User: How does a helix grip a sheet whose face mixes aromatic rings with charged and polar side chains? The target is the lipid/polyisoprenoid-binding YceI-like domain-containing protein from an unclassified Brevundimonas, and the binder is an 89-residue minibinder.

Target: MALAACDRPATAPEAPGASQVGAFRHDLPEDVSGYYIPTEAARVDGWRLHHVFMGQVPDFMAWESGERSASFAPVMMEFEADGQGARRTRLIPTRYDVTEDRLRFEAHSRELGAVSFDGKLDQGALSTARRNLGDEGVVLKGTLKVGSRTFNNVAMRWWAGD

Starting binder: MSEEVKKVIKLVKEKKNLVEIADILKNKKIRFEFYEELKKMLKSGEKEEGKEIIRTLVEMLYEDSKKLANPPFASHLIYALEPILEKAQ

Modelled complex:
Amino acid sequence: MALAACDRPATAPEAPGASQVGAFRHDLPEDVSGYYIPTEAARVDGWRLHHVFMGQVPDFMAWESGERSASFAPVMMEFEADGQGARRTRLIPTRYDVTEDRLRFEAHSRELGAVSFDGKLDQGALSTARRNLGDEGVVLKGTLKVGSRTFNNVAMRWWAGD
Amino acid sequence: MSEEVKKVIKLVKEKKNLVEIADILKNKKIRFEFYEELKKMLKSGEKEEGKEIIRTLVEMLYEDSKKLANPPFASHLIYALEPILEKAQ
């Protein structure tokens, strides 16, 4: 029963606006929230993909209704710089399309240029990971593009974040 | 407030020992107690102190997260802390 939008009028209304015209869409009958962590390094120009974050359905609904933060979105990618310290850059999307079996994400980064990811979510593997603490199974696999660089078959495991 | 939350706040104010801070905050009960204490500070005469604790901890997490055994945990803390700060602004 997917009644969250019906039970939350402030987060349910479809408001006309440029930011809602085809840029952001979710269709999530299953919970995909958590951290998706590359199993192999994907490095470009001194940066590596650290993780992909996905929020819960209310986060997607708030974002799509226009309640947007400069520091948090229902889908984010974070890259970490090579070298000393833990310099990170968090990518807030300019576009996403998220379903139970697919993630599409686009962003622009001053450090990295145009960044996109197009991948498939494996709900069976995700269900296994949610049941088994420490599971290392691949739950998300896809193509990462950073500037002119393309990384095919980027595979990610899942972590709840708790 | 528990002794563990008091210790976290002290370590953050001293800008010391992120590994110990993170180890304490791995315990979900203590982590949520810490978030609630910050929210209370932000609604009281301790508002500016609460903001500074959050800013300092977030800065430490950005600078030193490679020291943590579980790298995404730093982001997990940041994603919880930054909305708390934003709502107080």

Advisor: It has to cover greasy surface while giving buried polar groups partners to replace water. The starting binder does this mainly through its fifth helix, helped by its fourth. All structures and outcomes here are computed, not measured.

User: Does E59K/P72Y compromise recognition of the target?

Advisor: No, predicted recognition improves greatly, and this becomes the parent sequence. The binder's Pro72, early in the fifth helix, rests against the target's Ile37, His50 and Trp159. Tyrosine keeps those contacts and reaches His51 too. Position 59 makes no lasting contact either way, so the larger ring is the likelier cause, though the mutations are not separated.

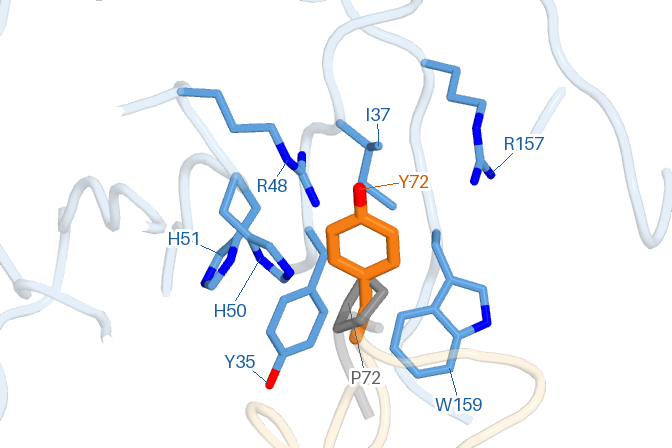
P72Y near the target's Ile37, His50, His51 and Trp159, with the old side chain gray, the new one orange and target residues blue. The close-ups each come from a single predicted structure, whose polar contacts are dashed; the description keeps to bonds found in a majority of the models.

User: Judge K43A/S75D: does binding drop?

Advisor: No, predicted binding climbs, and both mutations are carried forward. Position 43 lies off the interface. The binder's Ser75 hydrogen-bonds to the target's Arg88; aspartate makes that a salt bridge and packs against His51, despite the target's like-charged Glu78 nearby. The charge pair plausibly helps, but the binder also shifts and its Ser65 lets go of Arg88.

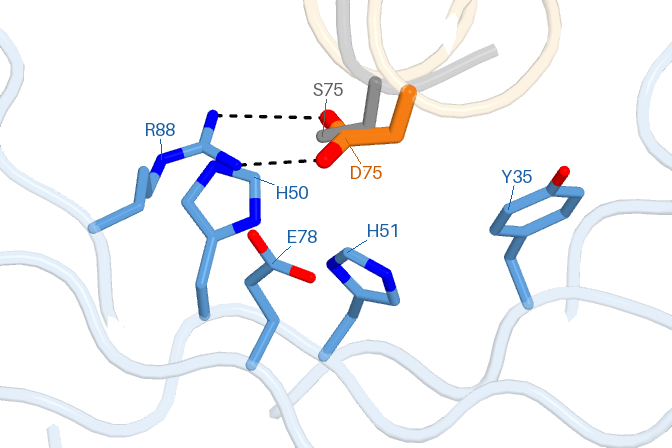
S75D with the target's His51, Glu78 and Arg88.

User: Does Y79F bind less well than the parent sequence?

Advisor: Yes, far less well in the prediction, which cannot place the variant reliably. The binder's Tyr79 nestles among the target's Tyr35, Phe53, Phe72, Met76 and Arg90, and hydrogen-bonds to His51 and Glu78. Phenylalanine lacks the hydroxyl, which probably anchors the ring.

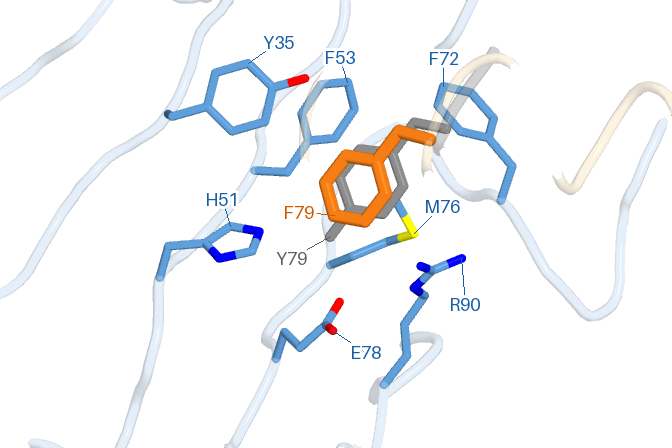
Y79F among the target's Tyr35, His51, Phe53, Phe72, Met76, Glu78 and Arg90.

User: Is L77P a weaker or stronger partner?

Advisor: Much weaker, the model suggests, with no dependable placement. The binder's Leu77 has no stable contact with the target, but it sits within the main binding helix. Proline lacks a backbone NH and probably distorts that helix.

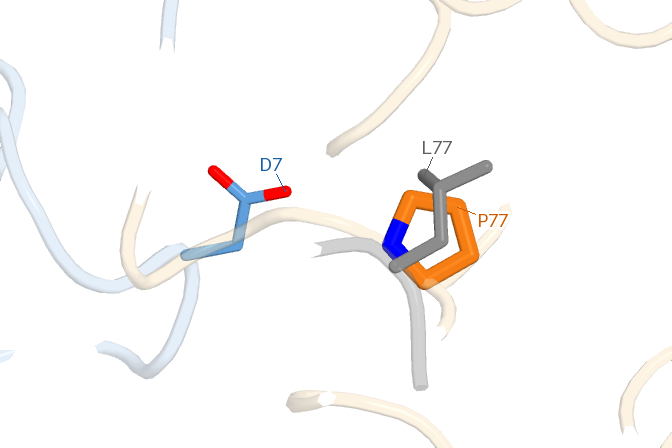
L77P laid onto the parent sequence's pose, with the target's Asp7.

User: Does F32P/Y62R compromise recognition?

Advisor: No, predicted recognition is about the same, and the parent sequence stays. Position 32 has no lasting target contact. The binder's Tyr62, in the fourth helix, leans on the target's Arg88 and hydrogen-bonds to Arg90; arginine gives up both and puts like charge near Arg90. Meanwhile the binder's Lys28 meets the target's Asp162. The contacts do not explain this tolerance well.

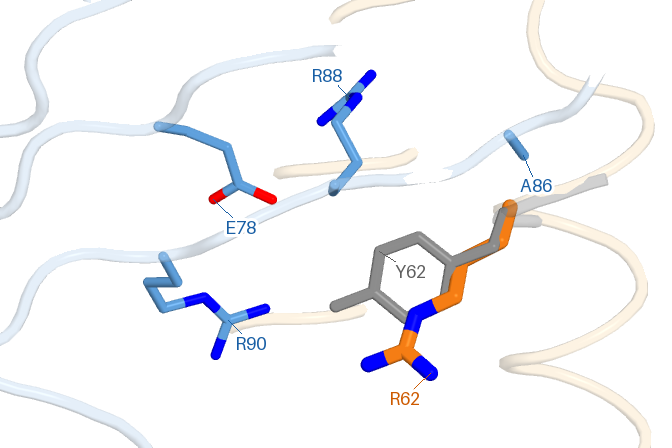
Y62R beside the target's Arg88 and Arg90.

User: Judge E82D: does binding drop?

Advisor: No, it is predicted to climb, and Asp82 joins the parent sequence. Both acids form a salt bridge with the target's Arg90, but with aspartate the binder's Glu86 gains hydrogen bonds to the side chain and backbone of the target's Ser71. The shorter acid may seat this end of the helix better against that loop.

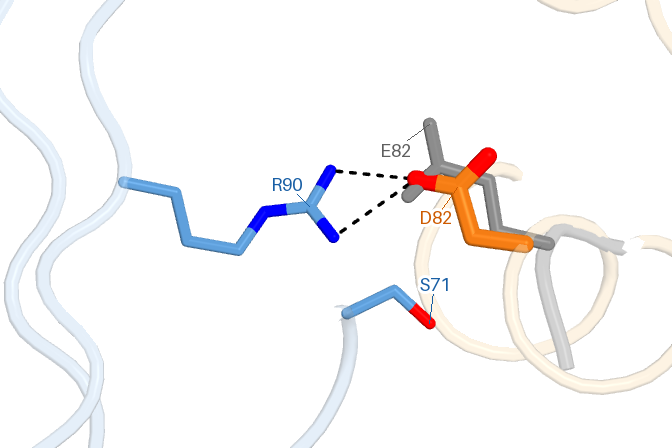
E82D with the target's Ser71 and Arg90.

User: With Asp82 in place, does Y79F bind less well than the parent sequence?

Advisor: Yes, predicted binding is far weaker, so tyrosine stays. This time the variant can be placed: phenylalanine keeps the ring's packing and touches the target's His51, but the hydrogen bonds to His51 and Glu78 are gone. Filling the space apparently cannot make up for leaving those polar groups without the hydroxyl.

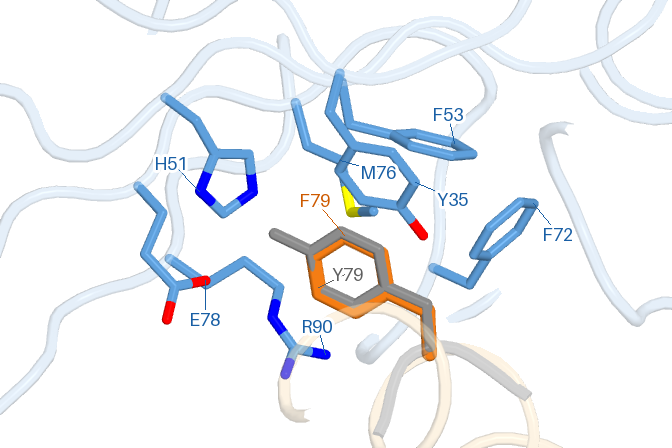
Y79F with the target's His51, Glu78 and surrounding aromatic residues.

User: Is R31W/D82A a weaker or stronger partner?

Advisor: Much weaker, by prediction, and it is set aside. The binder's Arg31, in the third helix, loses its salt bridge to the target's Asp162, and tryptophan finds no lasting contact. Ala82 only grazes the target's Ser71 and Arg90, giving up the Arg90 bridge. Either loss could be responsible, and a new bridge from the binder's Lys66 to the target's Glu80 does not compensate.

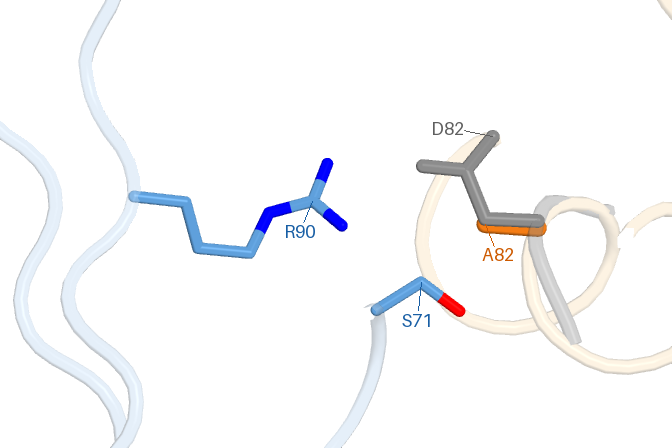
D82A near the target's Ser71 and Arg90.

User: Does H76S compromise recognition?

Advisor: Yes, predicted recognition is compromised, so histidine stays. The binder's His76 packs against and hydrogen-bonds to the target's Tyr35 and Gly161. Serine still hydrogen-bonds to both but no longer packs against Gly161, and the binder's Arg31 loses its bridge to Asp162. The smaller side chain may leave this spot underfilled.

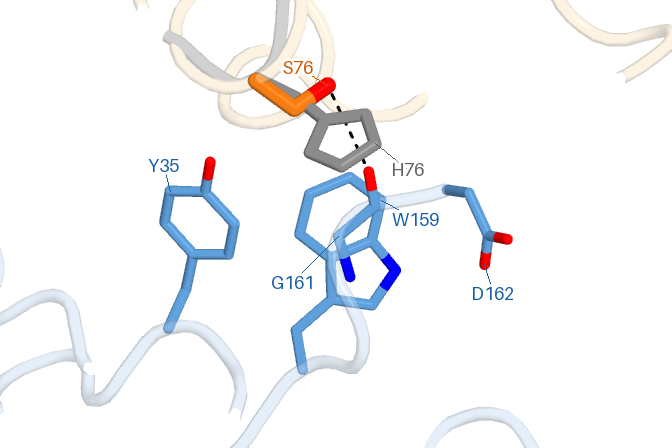
H76S with the target's Tyr35, Gly161 and Asp162.

User: Judge Y62F/D75R: does binding drop?

Advisor: Yes, predicted binding drops sharply, and neither mutation is kept. The binder's Phe62 still touches the target's Arg88 but cannot hydrogen-bond to Arg90. Arg75 bridges to the target's Glu78 instead of Arg88, while the binder's Tyr79 loses its hydrogen bond to Glu78. Since the earlier Arg62 variant tolerates losing the Arg90 bond, I suspect Arg75, which may draw Glu78 away from Tyr79.

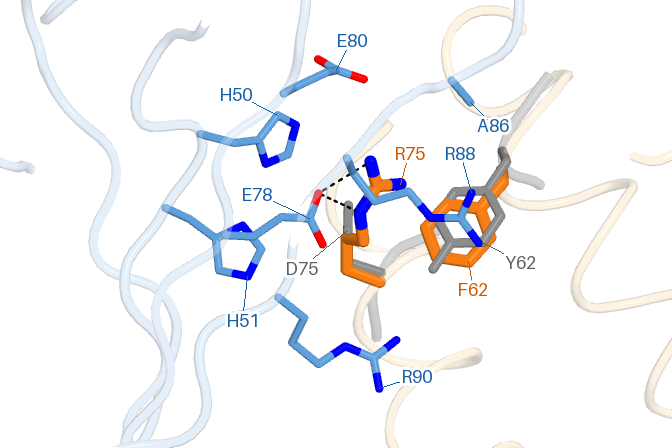
Y62F/D75R with the target's Glu78, Arg88 and Arg90.

User: Does H76L bind less well than the parent sequence?

Advisor: No, it is predicted to bind about as well, though histidine is retained. Leucine drops the hydrogen bonds and the contact with the target's Tyr35, packing instead against Gly161 and Asp7. Taken with serine, this suggests that moderate bulk matters more here than hydrogen bonding.

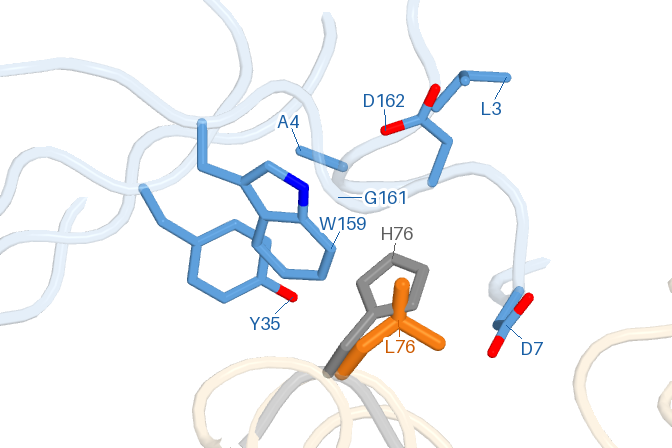
H76L near the target's Asp7, Tyr35 and Gly161.

User: Is D75H a weaker or stronger partner?

Advisor: Far weaker, the prediction indicates, so aspartate stays. Histidine packs against the target's His51, Glu78 and Arg88 and hydrogen-bonds to Glu78, but the Arg88 salt bridge disappears. The binder's Glu86 also loses the Ser71 backbone. This lone mutation suggests that a small negative group suits the spot better than extra packing.

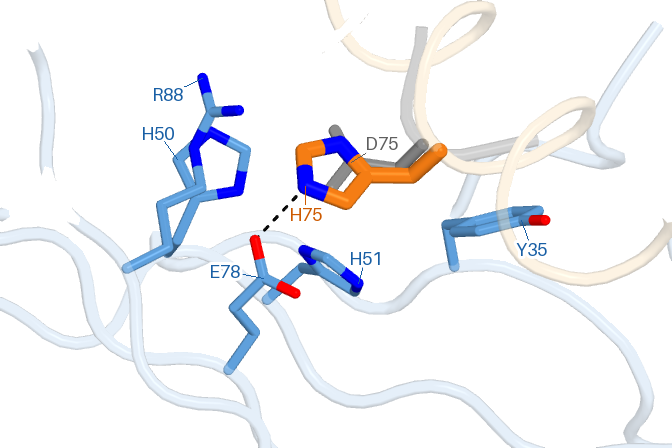
D75H with the target's His51, Glu78 and Arg88.

User: Does D75S/H76Y compromise recognition?

Advisor: Yes, severely in the model, and the parent sequence is unchanged. The binder's Ser75 offers the target's Arg88 only a hydrogen bond. Tyr76 spreads over the target's Tyr35, Trp159, Gly161 and Asp162 without histidine's hydrogen bonds. Further along, the binder's Pro83 leaves the target's Phe72. Lost charge, excess bulk or both may unseat the helix.

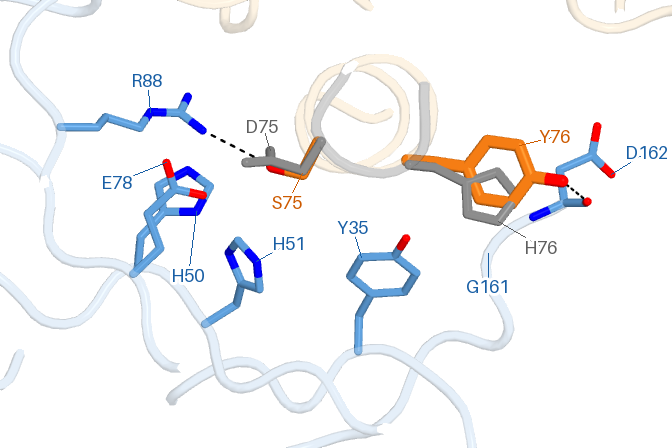
D75S/H76Y with the target's Tyr35, Arg88, Gly161 and Asp162.

User: Judge K15G/D82E: does binding drop?

Advisor: Yes, predicted binding drops, and neither is adopted. Position 15 is in a binder loop off the interface. Glu82 keeps the bridge to the target's Arg90, but the binder's Glu86 loses the Ser71 backbone. That mirrors the E82D result and supports the shorter acid, although glycine could contribute.

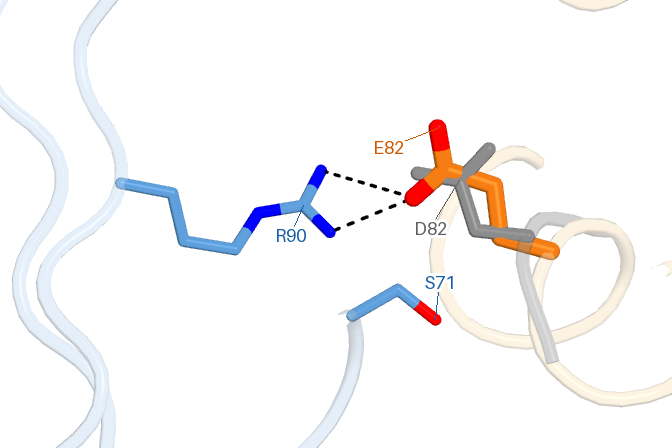
D82E with the target's Ser71 and Arg90.

User: Does Y62W/Y72T bind less well than the parent sequence?

Advisor: Yes, much less well as computed, so both tyrosines remain. The binder's Trp62 touches the target's Arg88 but loses the Arg90 hydrogen bond. Thr72 contacts the target's Tyr35 and Trp159, abandoning Ile37, His50 and His51. Uncovering that patch is a plausible cause, but tryptophan may share the blame.

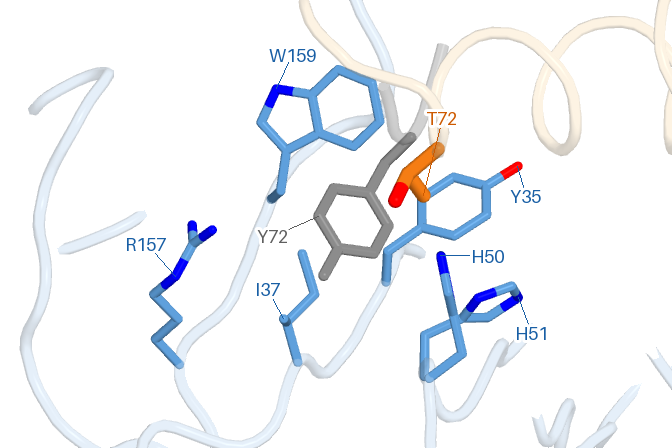
Y72T with the target's Tyr35, Ile37, His50, His51 and Trp159.

User: Is E86Q a weaker or stronger partner?

Advisor: Weaker, according to the model, so glutamate stays. The binder's Glu86 packs against the target's Ser69 and Ala70 and hydrogen-bonds to Ser69, Ser71 and the backbone of Ala70 and Ser71. Glutamine keeps only the serine side-chain bonds. A carboxylate accepts hydrogen bonds through both oxygens, which probably suits this loop better.

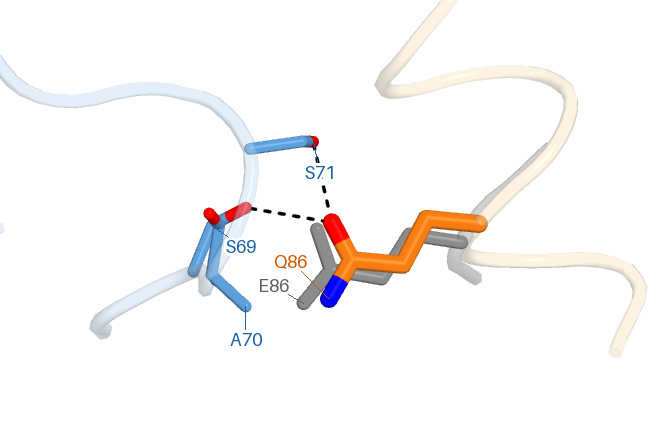
E86Q beside the target's Ser69, Ala70 and Ser71.

User: Which design comes out best overall?

Advisor: The one carrying K43A/E59K/P72Y/S75D/E82D. It is predicted to bind far better than the starting binder, with a confidently modelled interface.

Final binder: MSEEVKKVIKLVKEKKNLVEIADILKNKKIRFEFYEELKKMLASGEKEEGKEIIRTLVKMLYEDSKKLANPYFADHLIYALDPILEKAQ

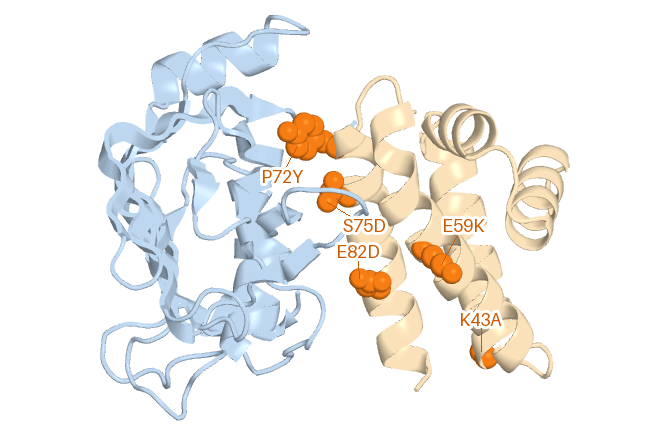
The final complex, with the target pale blue, the binder pale orange and side chains that differ from the start as orange spheres.

User: What does this target want from a binder?

Advisor: The predictions favor an intact fifth helix presenting aromatic rings and well-placed acids. The clearest preferences are tyrosine at binder position 79, hydrogen-bonded to the target's His51 and Glu78, and aspartate at 75, paired with Arg88. They also favor aspartate at 82 for the target's Arg90, glutamate at 86 for its serine-bearing loop, and histidine or leucine at 76. A large ring at 72, covering the target's Ile37, His50, His51 and Trp159, looks helpful, though that evidence comes from paired mutations, as does the weaker case for the binder's Arg31.

The predictions disfavor proline in the middle of that helix, removing the Tyr79 hydroxyl, shrinking position 76 to serine and neutralizing the acids, even when the replacement adds packing.